# Designing a minibinder against RNA polymerase subunit sigma-24

The target is RNA polymerase subunit sigma-24 from Roseivirga, possibly a single domain of it.

Target sequence: MSDREFWEIISPLNTSILGFAIRLLSDEEKAKDVHQDTLEKLWQKRKSLNKHKNIKSFAMTIAKNKCIDVMRREGRYIEQRMEDIQLLTNQDFETHDMIEQIKLRMKQLPTQQRMVIELKDFQGFGNEEIGEIMGMTVNNVRVNLSRGRKFLTEYFKHEWQ

Starting binder: MSLREVPERLLRQLERVESARPRDPEDEERSELEREFLRGLIRLFRRILYGDDGDDDDRRRRR

Modelled complex:
């Protein structure tokens, strides 16, 4: 694959890779490092990229793994969702900015659910693609979506009743 | 309040913020990332309300 062909294929992915890393890491410098490392890995494999049926899914698999590495090194990988006591504590905050409340709520998700939601609802992947990216069954993708989306909306039910 | 009213209110508020957000020419990269985030949130709550396109099979899971 020529250098021109590589950049034509990869250039449309830059915003997706960077957006994914920024939203998961909440650290622009580390997200830019993940983005750069992802591009370097894709470059190393450029001779075989034309053989992939879905280059975007392959790129996001690389980015996802690098984000997991960062989160685990920093002790920020969340295995289990936070309990209902955390919801009550969040309601005590004086912030009324709906978007900031959603961002805070997203950070409380188990990391797997947050990644599945990002891939599905922000990046537009289908459930089979997400299963490949995350290394899980399509059934597990559906469960993680359902649980994560429910967690995001439950915070606001108590404020609207 | 119906089960749909919470995500409906969120969606309307997100759409209002997204359409009213001024462009900041001094920070174009940050502005675009914020717009992408808002659009993703809008898509998220639309899917909560109306379901996923092409994922109707989620309702017919095997037992």
């Amino acid at each position: 694959m020529s250098d021109r062909e590589f950049w034509e294929i990869i250039s449309p992915l830059n915003t997706s890779i960077l957006g994914f890393a920024i939203r998961l890491l909440s650290d622009e410098e580390k997200a830019k490092d993940v983005h750069q490392d992802t591009l370097e890995k894709l470059w190393q494999k450029r001779k075989s990229l034309n053989k992939h049926k879905n280059i975007k899914s392959f790129a996001m698999t690389i980015a996802k793994n690098k984000c997991i590495d960062v989160m685990r090194r920093e002790g920020r990988y969340i295995e289990q969702r936070m309990e209902d006591i955390q919801l009550l504590t969040n309601q005590d905050f004086e912030t009324h900015d709906m978007i900031e409340q959603i961002k805070l709520r997203m950070k409380q998700l188990p990391t797997q659910q947050r990644m599945v939601i990002e891939l599905k609802d922000f990046q537009g992947f289908g459930n089979e693609e997400i299963g490949e990216i995350m290394g899980m069954t399509v059934n597990n993708v559906r469960v993680n979506l359902s649980r994560g989306r429910k967690f995001l909306t439950e915070y606001f039910k108590h404020e609207w009743q | 309040m119906s089960l749909r009213e919470v995500p409906e209110r969120l969606l309307r508020q997100l759409e209002r913020v997204e359409s009213a957000r001024p462009r900041d020419p001094e920070d174009e990269e940050r502005s675009e990332l914020e717009r992408e985030f808002l659009r993703g949130l809008i898509r998220l709550f639309r899917r909560i309300l109306y379901g996923d396109d092409g994922d109707d099979d989620d309702r017919r899971r095997r037992r």

All structures and binding effects described here are computed predictions, and none has been measured.

## The middle of binder helix 2

Editing glutamate 36 to valine is expected to leave affinity about the same. The binder trades a glancing contact with target Thr15 for an equally faint one with target Arg23. The starting design remains the incumbent, the best so far.

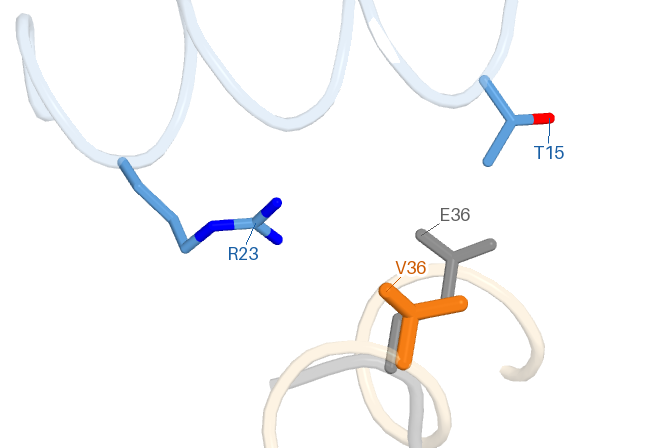
Glutamate 36 to valine near Thr15 and Arg23, with the old side chain gray, the new one orange and target residues blue. Dashes in these pictures mark polar contacts in a single prediction; a bond that most other predictions lack is treated as absent in the text.

Together, glycine 40 to isoleucine and phenylalanine 45 to tyrosine are expected to reduce affinity sharply, and both are discarded. Gly40 grazes target Asp121 and Phe122, while Phe45 rests on target Thr153. The edited binder cannot be placed reliably, so crowding by isoleucine or burial of the tyrosine hydroxyl is only a guess.

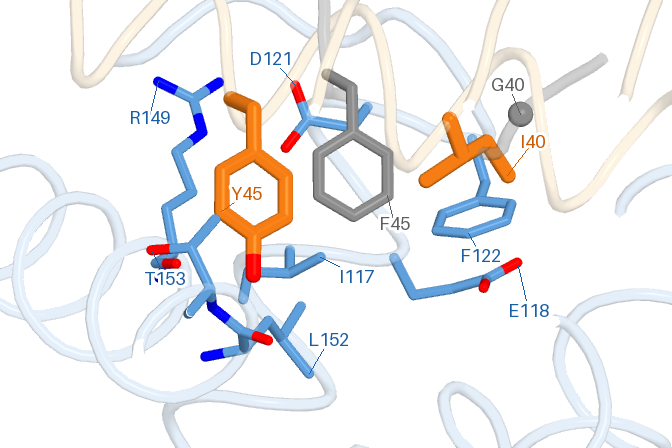
Glycine 40 to isoleucine and phenylalanine 45 to tyrosine, overlaid on the earlier pose, near target Asp121, Phe122 and Thr153.

Glutamate 34 to arginine is expected to enhance affinity greatly, and this design becomes the incumbent. Neither side chain makes a lasting target contact, but the binder repositions. Its Met1 gains target Phe93 and Met98, and its Val6 moves from target Lys157 to Met98, while its Leu10 and Gln13 lose packing. The charge reversal may act indirectly, through this rearrangement.

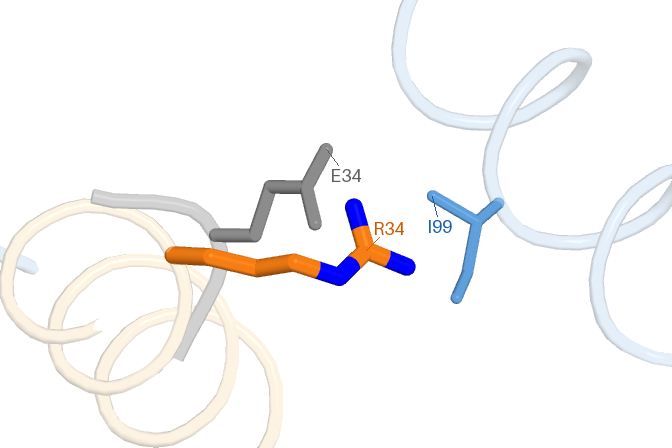
Glutamate 34 to arginine, with target Ile99.

## The acidic tail and helix 2

A large reduction in affinity is expected from arginine 30 to asparagine with aspartate 57 to glycine, so neither is kept. Neither position holds the target before or after, yet the pose shifts: binder Met1 leaves target Phe93 and Met98, and binder Leu3 leaves target Thr153. The contacts do not reveal which edit is responsible.

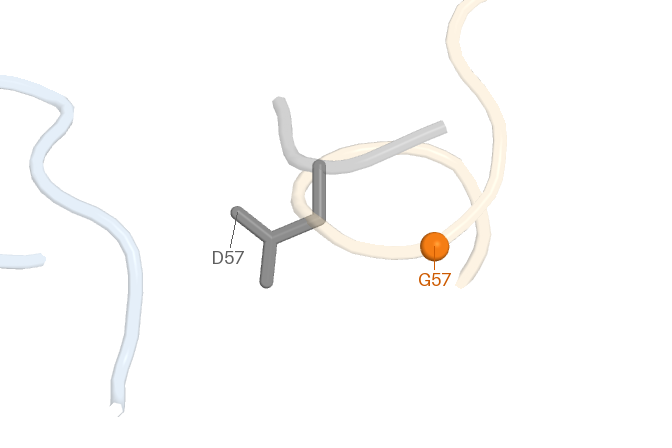
Aspartate 57 to glycine, with the old binder overlaid on the new pose and no target residue close enough to draw.

With aspartate 56 to glutamate, expected affinity is essentially unchanged, and the incumbent stays. This tail residue keeps its charge but loses a faint contact with target Lys120. Elsewhere, binder Leu33 picks up target Leu18.

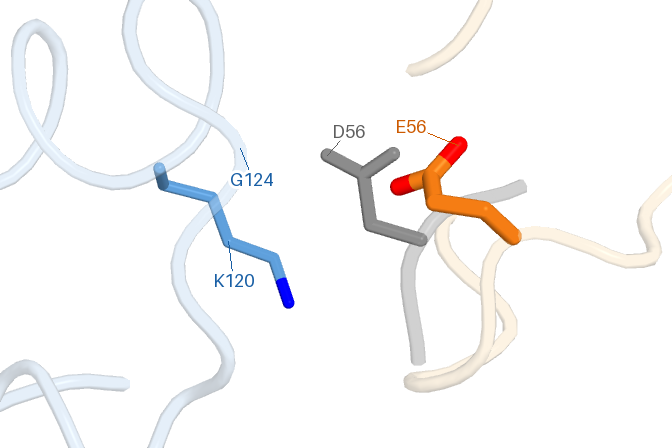
Aspartate 56 to glutamate, with target Lys120 and Gly124.

Leucine 38 to isoleucine plus aspartate 57 to methionine is expected to reduce affinity, and the pair is dropped. Ile38 sits more snugly on target Ile99 than leucine does, while position 57 still has no stable partner. However, the binder moves and loses the same Met1 and Leu3 contacts, which may outweigh the local gain.

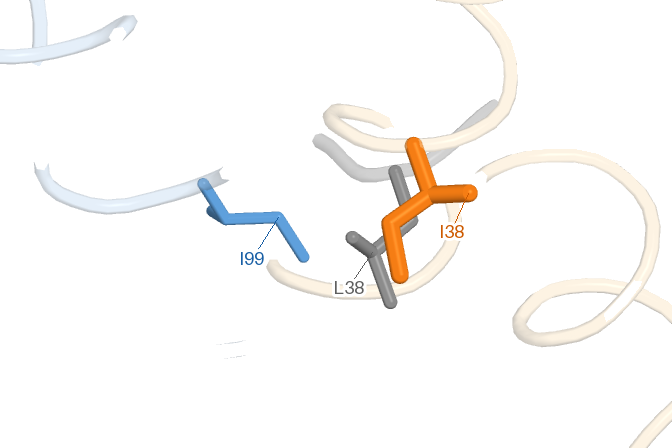
Leucine 38 to isoleucine beside target Ile99.

Aspartate 56 to histidine should have little effect on predicted affinity and is not adopted. As with glutamate, the light touch on target Lys120 disappears and binder Leu33 gains target Leu18. A negative charge therefore seems unnecessary here.

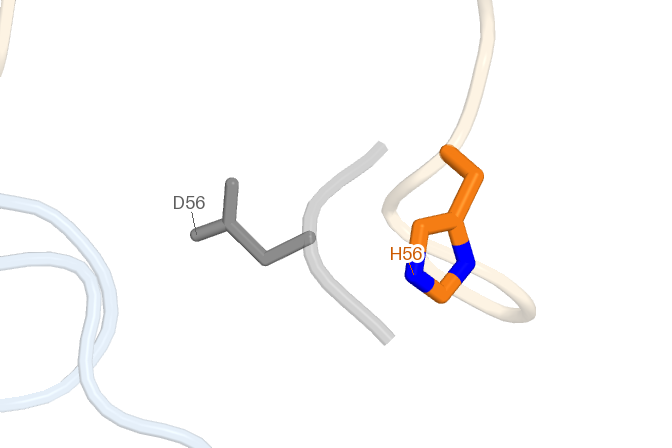
Aspartate 56 to histidine, with the old binder overlaid on the new pose and no target residue within drawing range.

Aspartate 56 to serine is expected to reduce affinity substantially, leaving the incumbent in place. Serine brushes target Lys120 and Gly126, and the pose shifts, again costing the binder's Met1 and Leu3 contacts. Local chemistry does not explain why serine differs from glutamate and histidine.

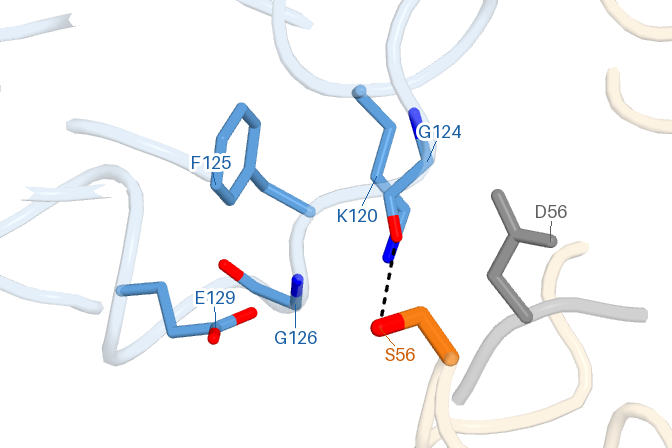
Aspartate 56 to serine near target Lys120, Gly124 and Gly126.

## Packing along the two binder helices

Combining phenylalanine 37 to tyrosine with leucine 41 to phenylalanine leaves expected affinity roughly level, and neither edit is retained. Tyr37 keeps the old ring's contacts with target Arg23, Lys103 and Phe122. The larger Phe41 reaches beyond target Phe122 to Ile102 and Lys103, but binder Met1 loses target Phe93. There seems to be room for extra bulk, without a net reward.

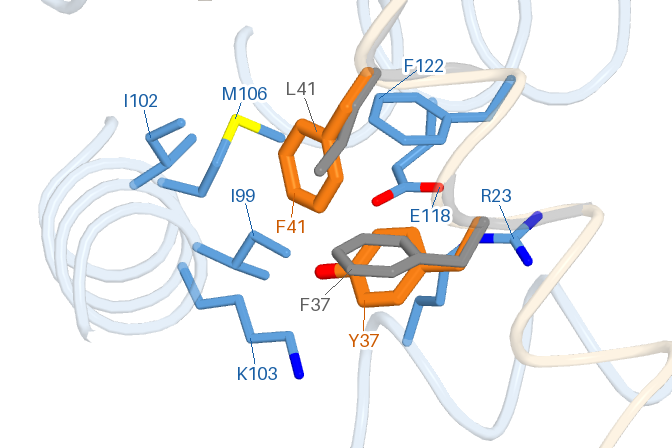
Phenylalanine 37 to tyrosine and leucine 41 to phenylalanine among target Arg23, Ile102, Lys103 and Phe122.

Glutamate 32 to aspartate is expected to reduce affinity markedly and is set aside. Glu32 lies against target Thr15, whereas aspartate, one methylene shorter, makes no stable contact. The binder shifts, and its Met1 and Leu3 again lose packing. Since the charge is conserved, reach probably matters.

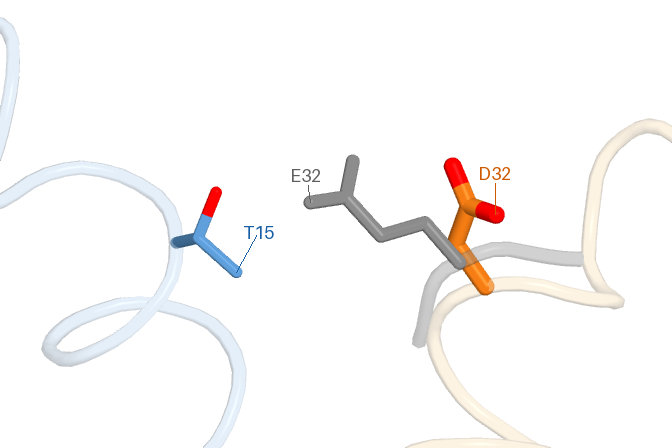
Glutamate 32 to aspartate beside target Thr15.

Affinity is expected to fall with leucine 3 to serine, so the leucine stays. At the start of helix 1, Leu3 covers target Thr153 and Phe156; serine only skims target Lys157. The pose changes, and binder Met1 and Val6 leave target Met98. A small polar side chain seems a poor substitute on this largely nonpolar patch.

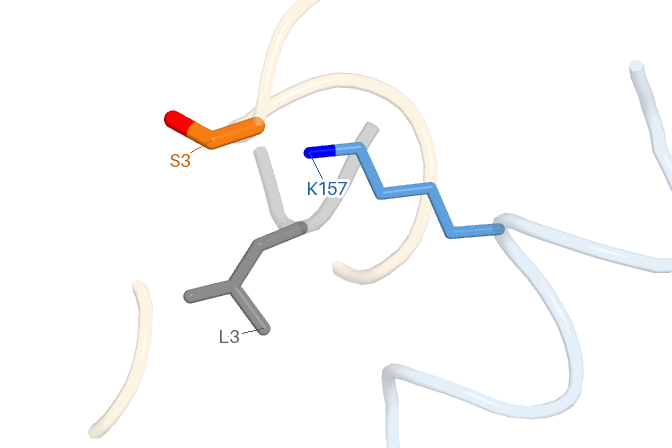
Leucine 3 to serine near target Lys157, with the old binder overlaid on the new pose.

Arginine 34 to glutamate together with isoleucine 48 to alanine is expected to reduce affinity, and the incumbent stands. Position 34 still lacks a stable partner, while Ala48 keeps target Arg149 but loses Thr153. The binder shifts, pulling its Met1 off target Phe93, Met98 and Trp160. Undoing the earlier charge reversal is a plausible cause, though this pair cannot establish that.

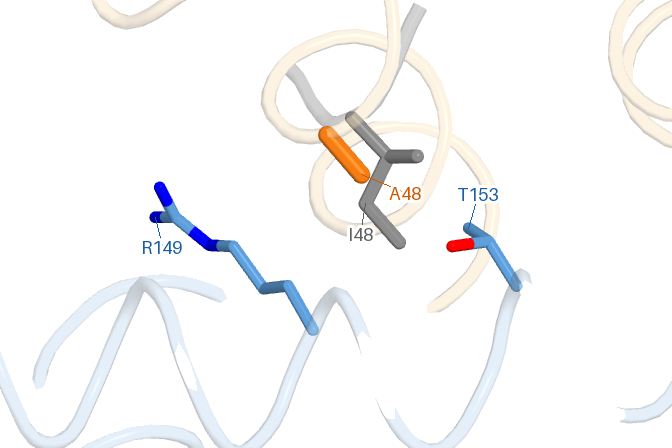
Isoleucine 48 to alanine beside target Arg149 and Thr153.

## Helix 2 against target Lys103 and Arg149

Arginine 35 to lysine with phenylalanine 37 to glutamate is expected to enhance affinity, and both edits enter the new incumbent. Position 35 stays clear of the target. At 37, ring packing against target Arg23, Lys103 and Phe122 gives way to a salt bridge with Lys103. Binder Glu36 also pairs with target Arg23, and binder Leu33 gains target Leu18 and Ile22, although binder Met1 loses target Trp160. Acidic side chains plausibly suit this basic patch, but the two edits share the credit.

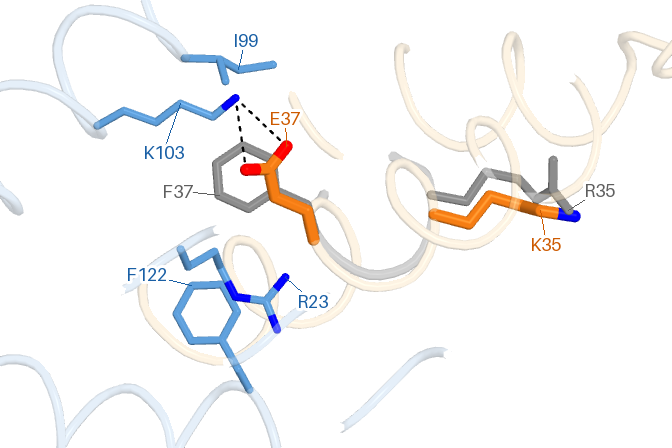
Phenylalanine 37 to glutamate and arginine 35 to lysine, with target Arg23, Lys103 and Phe122.

Reduced affinity is expected when phenylalanine 45 to leucine accompanies isoleucine 48 to valine, so neither is carried forward. Leu45 keeps target Ile102 and Phe156, and Val48 adds target Leu152 and Phe156 to Arg149 and Thr153. Nearby, however, binder Leu44 loses target Arg149, and binder Arg47 loses its hydrogen bond to the target Lys120 backbone. The smaller side chains may disturb their neighbors' fit.

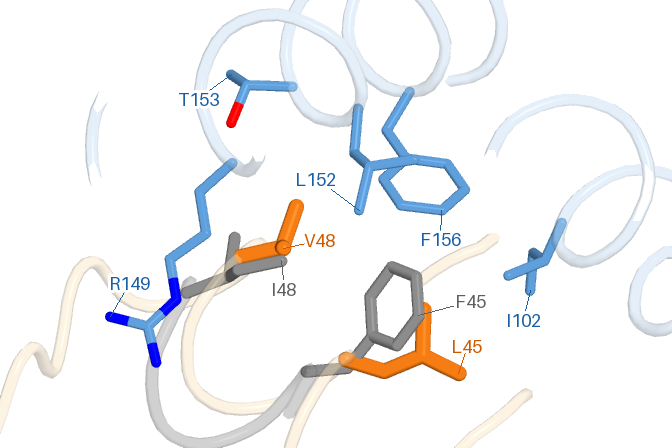
Isoleucine 48 to valine and phenylalanine 45 to leucine among target Ile102, Arg149, Thr153 and Phe156.

Glutamate 28 to arginine with isoleucine 48 to alanine makes no appreciable difference to expected affinity, and the incumbent is kept. Position 28 has no stable target contact either way. Ala48 only grazes target Arg149 and Thr153, but binder Phe45 gains Thr153, perhaps compensating. This tolerance suggests that the earlier loss involving Ala48 owes more to the edit at 34.

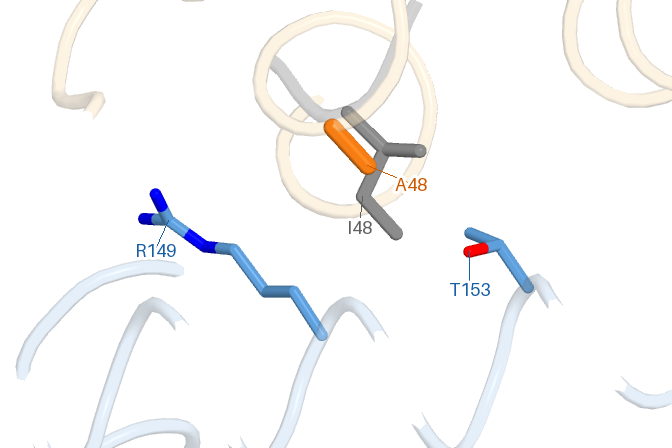
Isoleucine 48 to alanine near target Arg149 and Thr153.

On its own, glutamate 37 to tryptophan is expected to reduce affinity and is not kept. The indole spreads over target Arg23, Ile99, Lys103 and Phe122, but the Lys103 salt bridge is gone, and binder Asp58 approaches the like-charged target Glu128. Charge pairing appears more valuable here than broad aromatic packing.

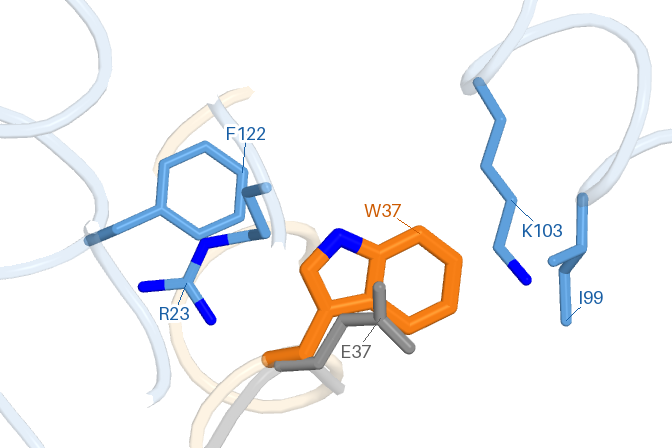
Glutamate 37 to tryptophan among target Arg23, Ile99, Lys103 and Phe122.

## The whole interface

The best design carries glutamate 34 to arginine, arginine 35 to lysine and phenylalanine 37 to glutamate. Its interface is modelled with confidence, and its expected affinity is far above that of the start.

Final binder: MSLREVPERLLRQLERVESARPRDPEDEERSELRKEELRGLIRLFRRILYGDDGDDDDRRRRR

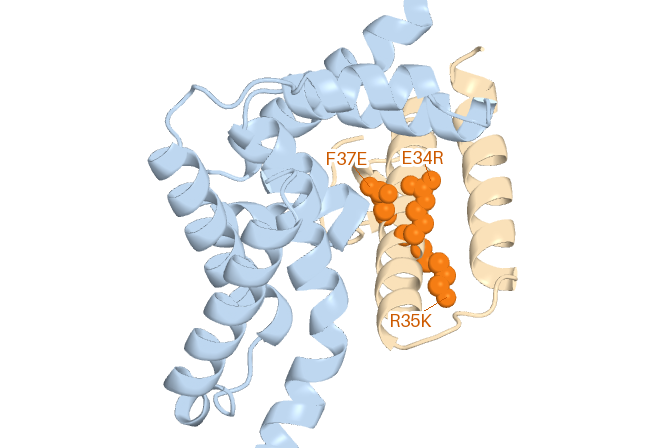
The final complex, with the target pale blue, the binder pale orange and side chains that differ from the start as orange spheres.

The predictions favor nonpolar residues at binder positions 1, 3, 6 and 10, covering target Met98, Ile99, Thr153 and Phe156. On helix 2, Leu33 covers target Leu18 and Ile22, while Leu41, Leu44 and Phe45 engage the surface around target Ile102, Phe122, Leu152 and Phe156. Position 48 appears more forgiving.

They also favor complementary charges: binder Glu36 against target Arg23, Glu37 against target Lys103, and Arg47 against target Asp121, with Arg43 and Arg47 hydrogen-bonding to the target backbone. Arginine is preferred to glutamate at 34, despite lying near target Lys103 in the final model.

The predictions argue against serine at 3 or 56, aspartate at 32, tryptophan at 37, enlarging 40 and 45 together, and shrinking 45 and 48 together. Many unfavorable designs displace the binder's N-terminus from target Met98, even through distant edits, so each edit is best judged across the whole interface.